How does an antibody grip a proline-rich loop? Proline has no backbone NH to donate, so such a stretch offers mostly carbonyl oxygens and small nonpolar surfaces. On this target, a bacterial ribosome-associated protein, the loop lies beside hydrophobic strands and a mix of charged residues, giving a binder several kinds of chemistry to match at once.

The target sequence: MPPRSPIPQPVIVRAVPIELCQFLKFGGLTGTGGEAKQVISQGLVTLNGTVETQKRKKLLAGDQVTYDGKTLVVALA

The starting antibody Fv: VH: EVQLVQSGAEVKKPGESLKISCKGSGYLITYNYFGWVRQMPGKGLEWMGMIFLYNSETRYSPSFQGQVTISADKSITTAYLQWSSLKASDTAMYYCARLDWENNAIAIGPWGQGTLVTVSS VL: DIVMTQTPLSSPVTLGQPASISCRSSQSLLDNLGNNELSWLQQRPGQPPRLLIYKASTRASGVPDRFSGSGAGTDFTLKISRVEAEDVGVYYCMQTLDFPYTFGGGTKVEIK

Predicted structure:
């Protein structure tokens, strides 16, 4: 039974708002922005616990994004 | 560089309350987790719980849930560990440690210098 | 909870000789990014713990290269290639894959 590491990892960004697809790529959850848009549209990404399908959803500091068992939190420099 | 400085040693009696602190300094320290670790005399290390300074989201190891309160004041970059009623078995060294991600993996450090808590009648 | 089992409990070594410490976890420590969430800590007498190795094999900043970590999944090893007097202390493995985080029981390295 593989455990998950459920704690949010802070990802430092220079400015908010930042787009969801940009954040997934920047935070390393996907390799490309295209991949990010794909997984968002497929309903595989949650924002603050709710499935988010808007690829360019604007994120603010403190927002939590989950994909594939990994959660990131937007941290503003 | 990141530094964690803990409050000084405490000598208490059973039933007394206590709040000890861990003040962090460093670039963007409020976006770090602070963990609390107990080391009973002559024993190993036990993870008690942790707190995300930014929003005070807190997690407790099951054996410490309900036994202590972990809290923070992000305006002074300080985490706290507190007991409402100390027991002699709470006698231990208490460390705080910063949890951060380095190369997409968790790294636990630096550590505070420790706060010795002695509870005896 | 992930159980961490450390051997030996005590490792008396002659100065300049190698030391090897084993850590075994009750389940794989590999995360979904391909990283083993395993750390090694050193606690010198009377001092707080100090991070030596994270990610199973990555040395923390300022740690001498005589310390090396290896292993994956459930079996991990810390090696000290040539033990120095300053290496006396207790060494712990620690998993950070799943909460609650857990430590091995410790290995005391001492000079004989």
């Amino acid at each position: 039974m593989p455990p998950r590491s459920p704690i949010p990892q802070p990802v430092i960004v220079r400015a908010v708002p930042i787009e969801l697809c940009q954040f997934l790529k920047f935070g390393g959850l996907t390799g490309t922005g295209g991949e990010a848009k794909q997984v968002i549209s497929q309903g595989l990404v949650t924002l603050n616990g709710t499935v988010e399908t808007q690829k360019r959803k604007k994120l603010l500091a403190g927002d939590q994004v989950t994909y594939d068992g990994k959660t990131l939190v937007v941290a503003l420099a | 560089e990141v530094q964690l400085v803990q409050s000084g040693a405490e000598v208490k009696k059973p039933g007394e309350s206590l709040k000890i602190s861990c003040k962090g300094s460093g670039y963007l320290i409020t976006y770090n987790y602070f963990g609390w670790v107990r080391q009973m005399p002559g024993k190993g290390l036990e993870w008690m719980g942790m707190i995300f300074l930014y929003n005070s989201e807190t997690r407790y190891s099951p054996s410490f849930q309900g036994q202590v309160t972990i809290s923070a004041d992000k305006s002074i970059t300080t985490a706290y560990l507190q007991w409402s009623s100390l027991k002699a078995s709470d006698t231990a060294m208490y460390y705080c440690a910063r949890l951060d991600w380095e190369n997409n993996a968790i790294a636990i450090g630096p550590w505070g210098q420790g706060t010795l808590v002695t509870v005896s009648s | 909870d992930i159980v961490m089992t450390q051997t030996p409990l005590s490792s008396p070594v002659t100065l300049g000789q190698p030391a090897s410490i084993s850590c075994r976890s009750s389940q794989s420590l590999l995360d979904n990014l391909g990283n083993n969430e395993l750390s090694w800590l050193q606690q010198r007498p009377g001092q707080p713990p100090r991070l030596l190795i994270y990610k199973a094999s990555t040395r923390a900043s300022g740690v001498p290269d005589r310390f090396s970590g290896s292993g994956a999944g459930t079996d991990f090893t810390l090696k000290i290639s040539r033990v120095e007097a300053e290496d006396v202390g207790v060494y712990y493995c620690m998993q950070t894959l799943d909460f609650p985080y857990t430590f091995g029981g410790g290995t005391k390295v001492e000079i004989k």

All structures and binding outcomes here come from computation, and none has been measured. Binder residues carry H: for the heavy chain or L: for the light chain, while target residues have no prefix. Numbering runs sequentially along each chain, without an antibody numbering scheme.

At the start, the heavy chain supplies most of the interface. H:Y33, H:M50, H:F52, H:R59 and H:W101 gather around the target stretch from P6 to P10, while H:L28 and H:Y31 lie against I12 and the target's C-terminal end. On the light chain, L:N32 hydrogen bonds to the backbone of D68 and L:L97 meets P3. Each variant makes one swap in the parent sequence, meaning the best design so far, and is compared with it.

What happens when L:Y101F removes a hydroxyl from CDR-L3?

Prediction: The modelled interaction gets stronger. Tyrosine only grazes I7, whereas phenylalanine settles against it, probably because a wholly nonpolar ring suits the isoleucine better. Elsewhere, H:N104 gains a hydrogen bond to Q9, L:D31 forms a salt bridge with K70, and L:N32 rests against D68. The swap joins the parent sequence.

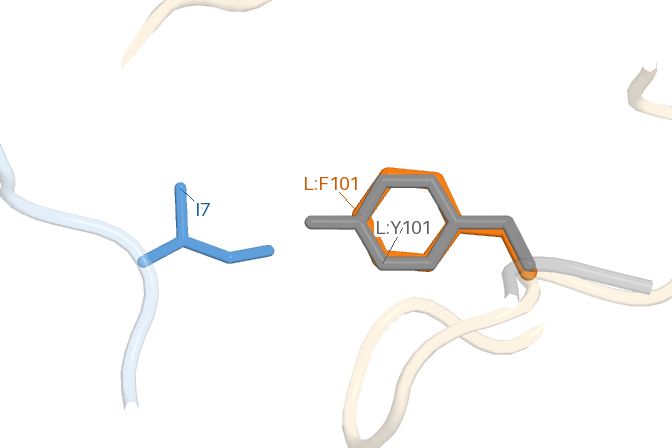
L:Y101F beside I7, with the old side chain in gray, the new one in orange and the target residue in blue. Throughout, dashed lines are the polar contacts of just the one model drawn; some don't hold up in repeat predictions, and the text doesn't count them.

How does H:R59V, a small branched side chain in CDR-H2, fare?

Prediction: Predicted binding is weaker. Arginine hydrogen bonds to the backbone of S5 and P6 and lies along I7. Valine keeps no lasting contact with the target, which suggests that it is too short to reach the loop.

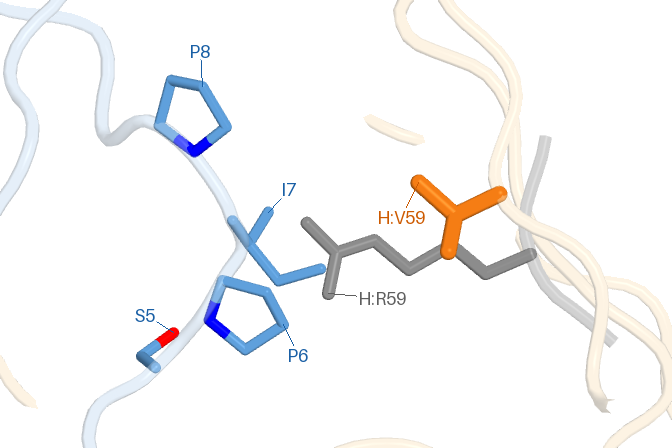
H:R59V with target residues S5, P6, I7 and P8.

What does H:Y33R do by trading a CDR-H1 ring for a positive charge?

Prediction: Predicted affinity decreases sharply. Tyrosine covers I7 and P8 and hydrogen bonds to the P8 backbone. With arginine, the complex cannot be modelled reliably, so there are no new contacts to read. A flexible, charged chain is plausibly a poor substitute for a ring on this nonpolar surface.

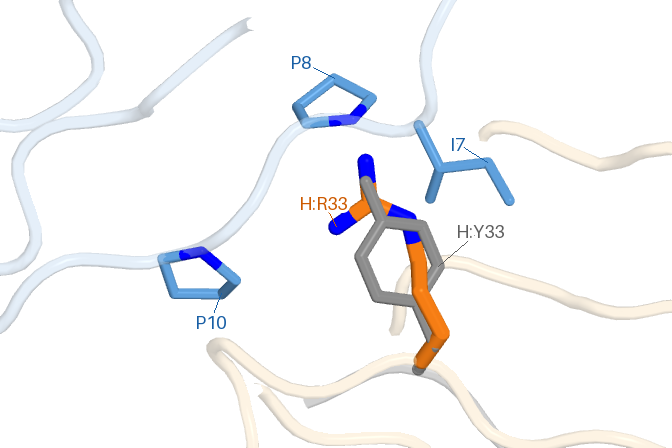
H:Y33R laid onto the parent's pose, near I7, P8 and P10.

In CDR-L1, what follows when L:N32D turns an amide into an acid?

Prediction: The modelled interaction gets much weaker. Asparagine sits against D68 and hydrogen bonds to its backbone, but aspartate merely brushes G69. The likely causes are the loss of a hydrogen bond donor and repulsion from the acidic D68. The links from H:N104 to Q9 and from L:D31 to K70 also disappear.

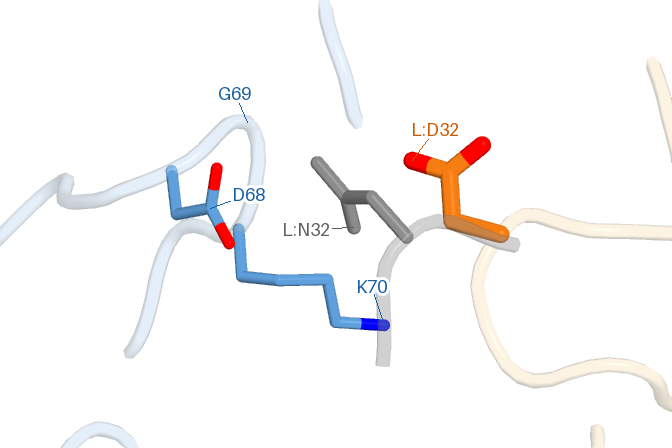
L:N32D with target residues D68, G69 and K70.

And if L:D31G removes the side chain next door?

Prediction: Binding is predicted to be weaker. Aspartate lies against K70 and pairs with its positive charge, while glycine makes no sustained contact. Losing that pair may contribute, as may the added flexibility. The change also reaches the heavy chain, where H:W101 replaces H:Y33 as the hydrogen bond partner of the P8 backbone.

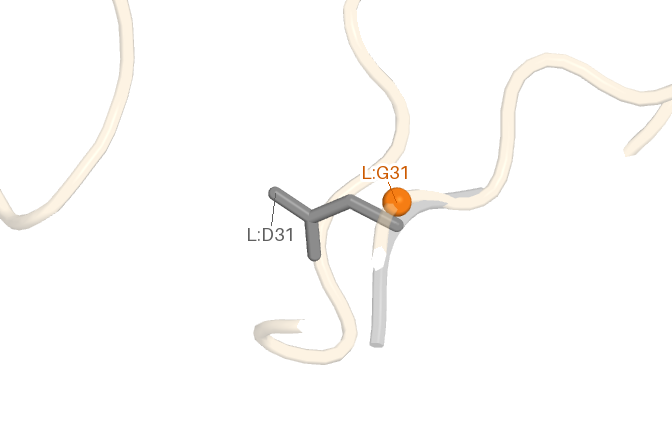
L:D31G with the old binder laid onto the new pose and no target residue close enough to draw.

How does a neutral, polar side chain do in CDR-H2, as H:R59Q?

Prediction: Predicted affinity decreases. Glutamine retains neither arginine's hydrogen bonds to the S5 and P6 backbone nor its contact with I7. L:L97 picks up P3, and L:F99 picks up P6 and I7, but the H:N104 bond to Q9 and the L:D31 salt bridge are lost. Being able to donate a hydrogen bond appears insufficient here.

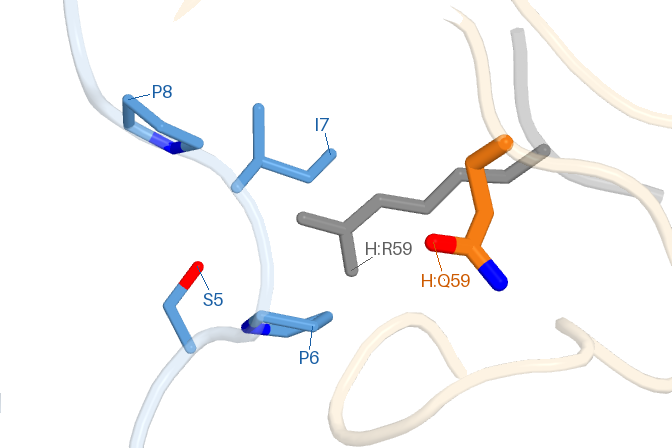
H:R59Q alongside the target stretch from S5 to P8.

What is the effect of L:L33R, which adds a positive charge to CDR-L1?

Prediction: Predicted binding is about the same, and the parent sequence stays. Leucine rests against K70, and arginine does too, despite bringing like charges together. The L:D31 salt bridge and some heavy chain contacts with I7 and P8 go, while H:Y54 gains A61 and H:L99 gains I7. These changes may roughly cancel.

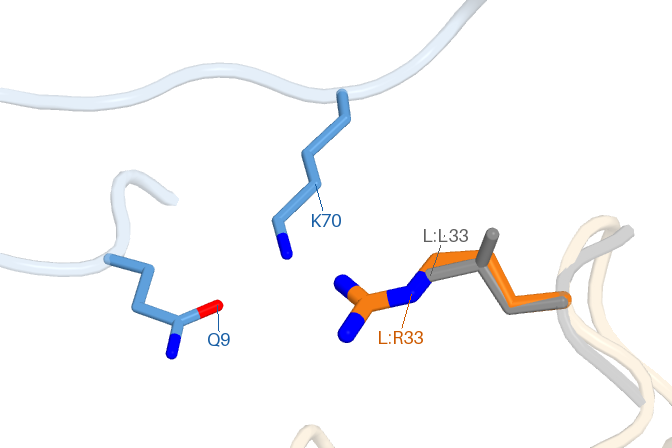
L:L33R near Q9 and K70, with the old binder laid onto the new pose.

Back in CDR-L3, what comes of L:F101D?

Prediction: There is a large decrease in predicted affinity. Phenylalanine leans on I7, whereas the aspartate variant yields no trustworthy bound arrangement. Together with the tyrosine result, this suggests that the position favors a nonpolar ring and copes badly with a charge beside isoleucine.

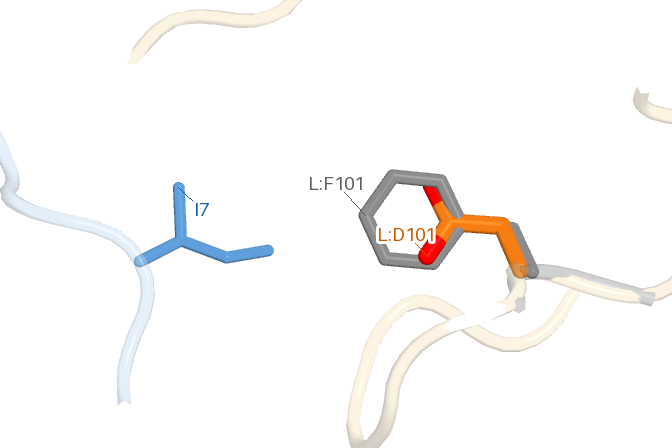
L:F101D laid onto the parent's pose, next to I7.

What if H:F52R puts arginine in place of a CDR-H2 ring?

Prediction: Modelled binding is far weaker. Phenylalanine spans P10 and V73, tying together two separate parts of the target chain. The variant's placement is too uncertain to interpret, but neither of those nonpolar side chains could be expected to compensate arginine for shedding its water.

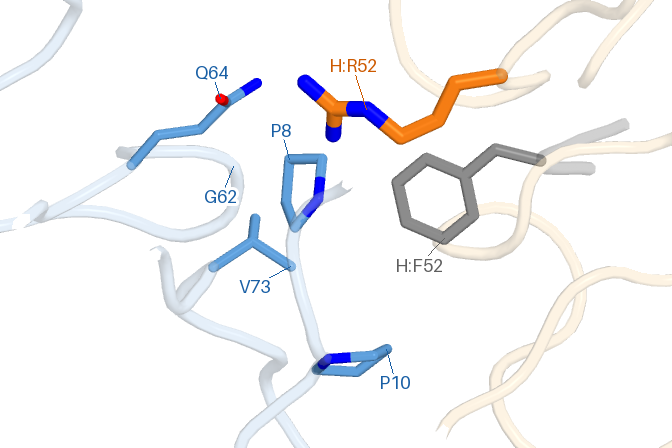
H:F52R among target residues P8, P10, G62, Q64 and V73.

How does the smaller hydrophobic side chain of H:W101L serve in CDR-H3?

Prediction: The modelled interaction gets a great deal weaker. Tryptophan stretches across I7, P8, Q9 and P10, while leucine reaches only I7 and Q9. The binder shifts, gaining contacts at I12, A75 and L76 but losing others, including the H:R59 bond to S5. A broad ring that covers the prolines seems to matter beyond hydrophobicity alone.

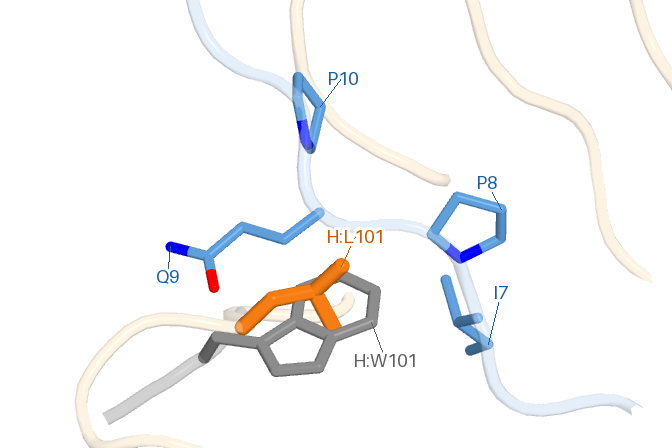
H:W101L against I7, P8, Q9 and P10, with the old binder laid onto the new pose.

Where does L:F99R, an arginine in CDR-L3, leave the design?

Prediction: Computed affinity decreases. In the parent sequence, this position hydrogen bonds to R4 through its own backbone. Arginine instead bonds to the P6 backbone, the binder moves, and H:R59 and H:Y33 lose their hydrogen bonds to the loop. The new bond apparently comes at the expense of existing ones.

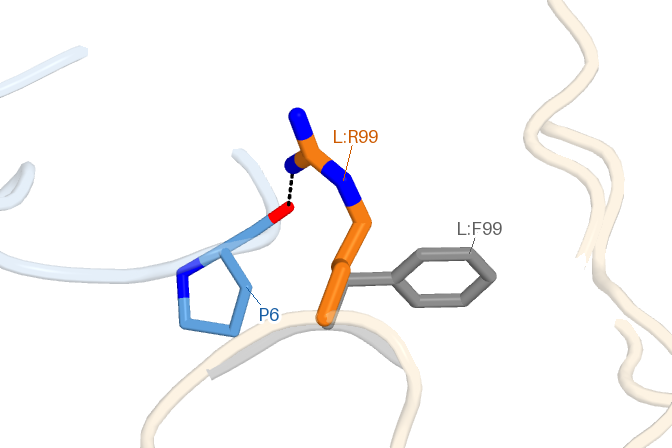
L:F99R near P6, with the old binder laid onto the new pose.

What happens when H:Y31V shrinks a CDR-H1 side chain?

Prediction: Predicted affinity increases. In the current parent sequence, tyrosine contacts just A75, whereas valine nestles against both I12 and A75. H:Y54 also leaves G62 to meet A75 and hydrogen bond to the L76 backbone, and L:F99 gains I7. A compact side chain may let its neighbors seat more closely. This swap is carried forward.

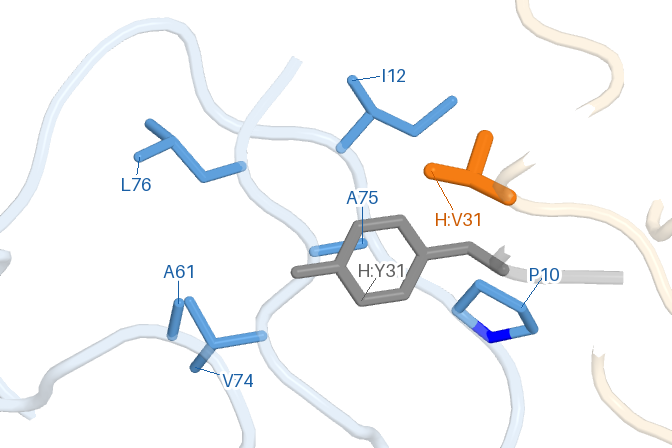
H:Y31V with target residues including P10, I12, A75 and L76.

What about going smaller still, with H:V31G?

Prediction: The modelled interaction gets weaker. Valine's snug contact with I12 and A75 gives way to a faint touch on P10 and I12. Since valine outranks both tyrosine and glycine, an intermediate size appears to fit this spot best.

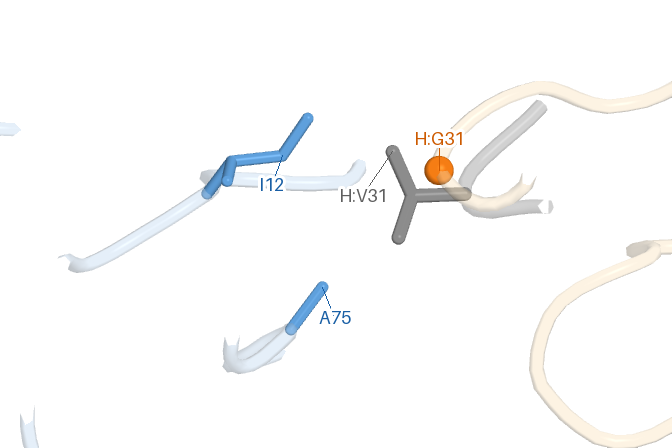
H:V31G beside I12 and A75.

How does the interface respond when H:Y33W enlarges a CDR-H1 ring?

Prediction: Predicted binding is stronger. Tryptophan covers I7, P8 and P10 and hydrogen bonds to the P8 backbone, just as tyrosine now does, so the local contacts do not explain the gain. The larger ring may cover them more fully, and H:E57 also gains a hydrogen bond to Q64. The parent sequence takes on this swap.

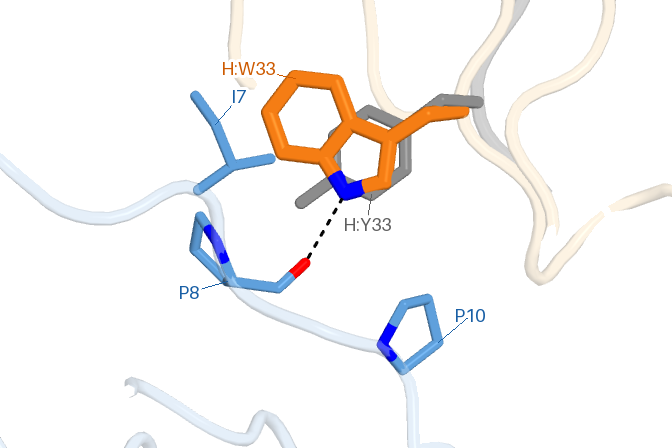
H:Y33W against I7, P8 and P10.

What does a negative charge in CDR-L1 bring, through L:L33D?

Prediction: Expected affinity decreases. Aspartate exchanges leucine's nonpolar contact with K70 for a salt bridge, while H:N104 loses its hydrogen bonds to Q9, G27 and K70. Leucine and arginine both lie against the lysine and rank alike, so that close fit may count for more than charge at this position.

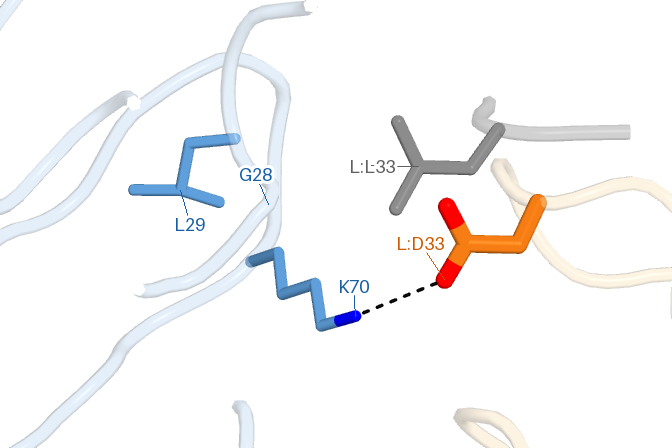
L:L33D with target residues G28, L29 and K70.

How does an aromatic ring compare with arginine in H:R59F?

Prediction: The modelled interaction is essentially unchanged, and arginine stays. Phenylalanine gives up the backbone bonds to S5 and P6, but keeps I7 and adds P8. Valine and glutamine both lose touch with this loop, so the requirement seems to be reaching it, whether with polar or nonpolar chemistry.

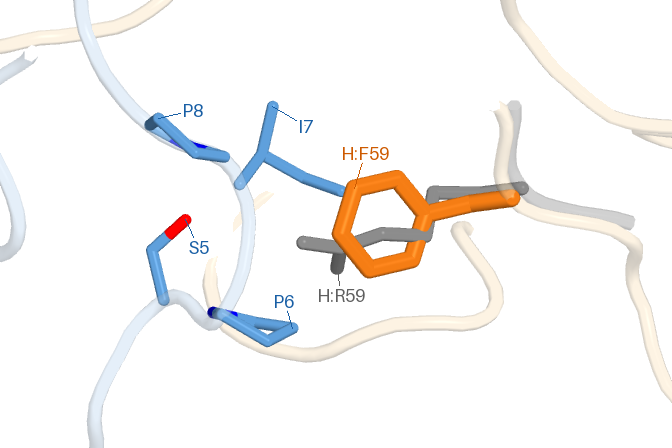
H:R59F next to S5, P6, I7 and P8.

What changes when L:Q27Y places a ring at the edge of CDR-L1?

Prediction: Predicted affinity holds about level, and the swap is not kept. Glutamine has no regular partner on the target, while tyrosine rests on M1 and hydrogen bonds to its backbone. Chain ends are often mobile, which may be why the added contact earns so little.

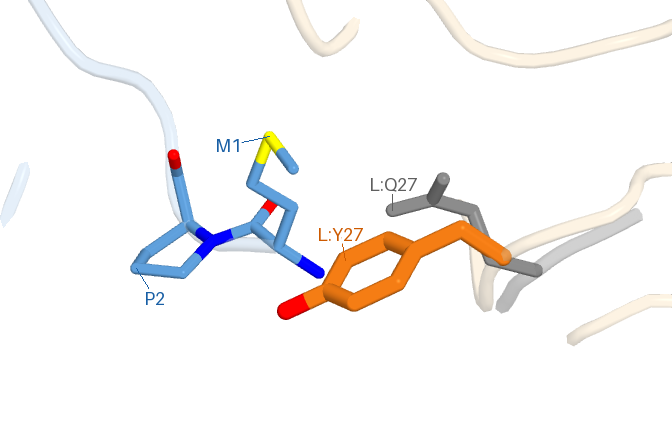
L:Q27Y near target residues M1 and P2.

What results when H:N104Q lengthens a CDR-H3 amide by one carbon?

Prediction: Predicted binding becomes weaker. Asparagine hydrogen bonds to Q9 and the G27 backbone, and its own backbone bonds to K70. Glutamine only skims G27, G28 and K70. The functional group is the same, so the likely problem is that the longer chain holds it out of position.

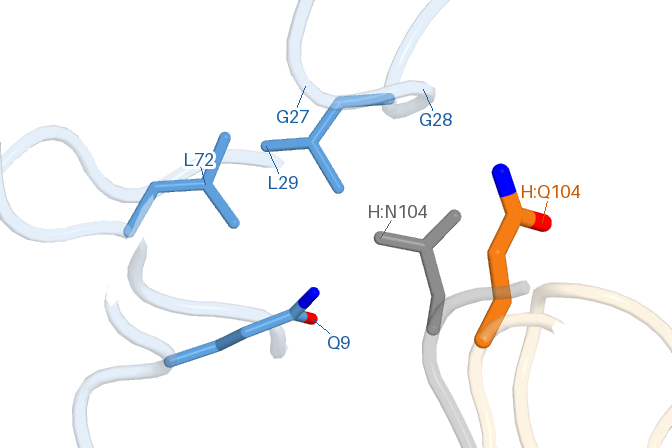
H:N104Q among Q9, G27, G28, L29 and L72.

The best design of the series combines L:Y101F, H:Y31V and H:Y33W. Its predicted binding is far stronger than that of the start, and its interface is modelled with confidence.

Its sequence: VH: EVQLVQSGAEVKKPGESLKISCKGSGYLITVNWFGWVRQMPGKGLEWMGMIFLYNSETRYSPSFQGQVTISADKSITTAYLQWSSLKASDTAMYYCARLDWENNAIAIGPWGQGTLVTVSS VL: DIVMTQTPLSSPVTLGQPASISCRSSQSLLDNLGNNELSWLQQRPGQPPRLLIYKASTRASGVPDRFSGSGAGTDFTLKISRVEAEDVGVYYCMQTLDFPFTFGGGTKVEIK

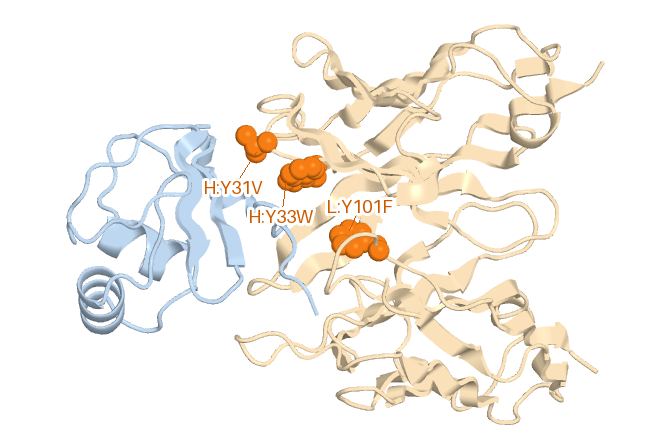
The whole final complex, with the target in pale blue, the binder in pale orange and the side chains that differ from the start as orange spheres.

The predictions favor, above all, aromatic cover for the target stretch from I7 to P10. That means tryptophans at H:33 and H:101, phenylalanine at H:52 across P10 and V73, and phenylalanine at L:101 against I7. H:59 needs a side chain that reaches the loop, with arginine and phenylalanine doing about equally well. Beside I12 and A75, a compact valine at H:31 is preferred to either a tyrosine ring or glycine.

Around that core, the predictions favor closely fitted polar groups: asparagine at H:104 for Q9, G27 and K70, asparagine at L:32 for D68, and aspartate at L:31 for K70, with leucine at L:33 lying against the same lysine. They argue against replacing interface rings with charged residues, shrinking H:W101, placing an acid beside D68 or lengthening H:N104. A new salt bridge or hydrogen bond is also best avoided when it displaces the ones already holding the target.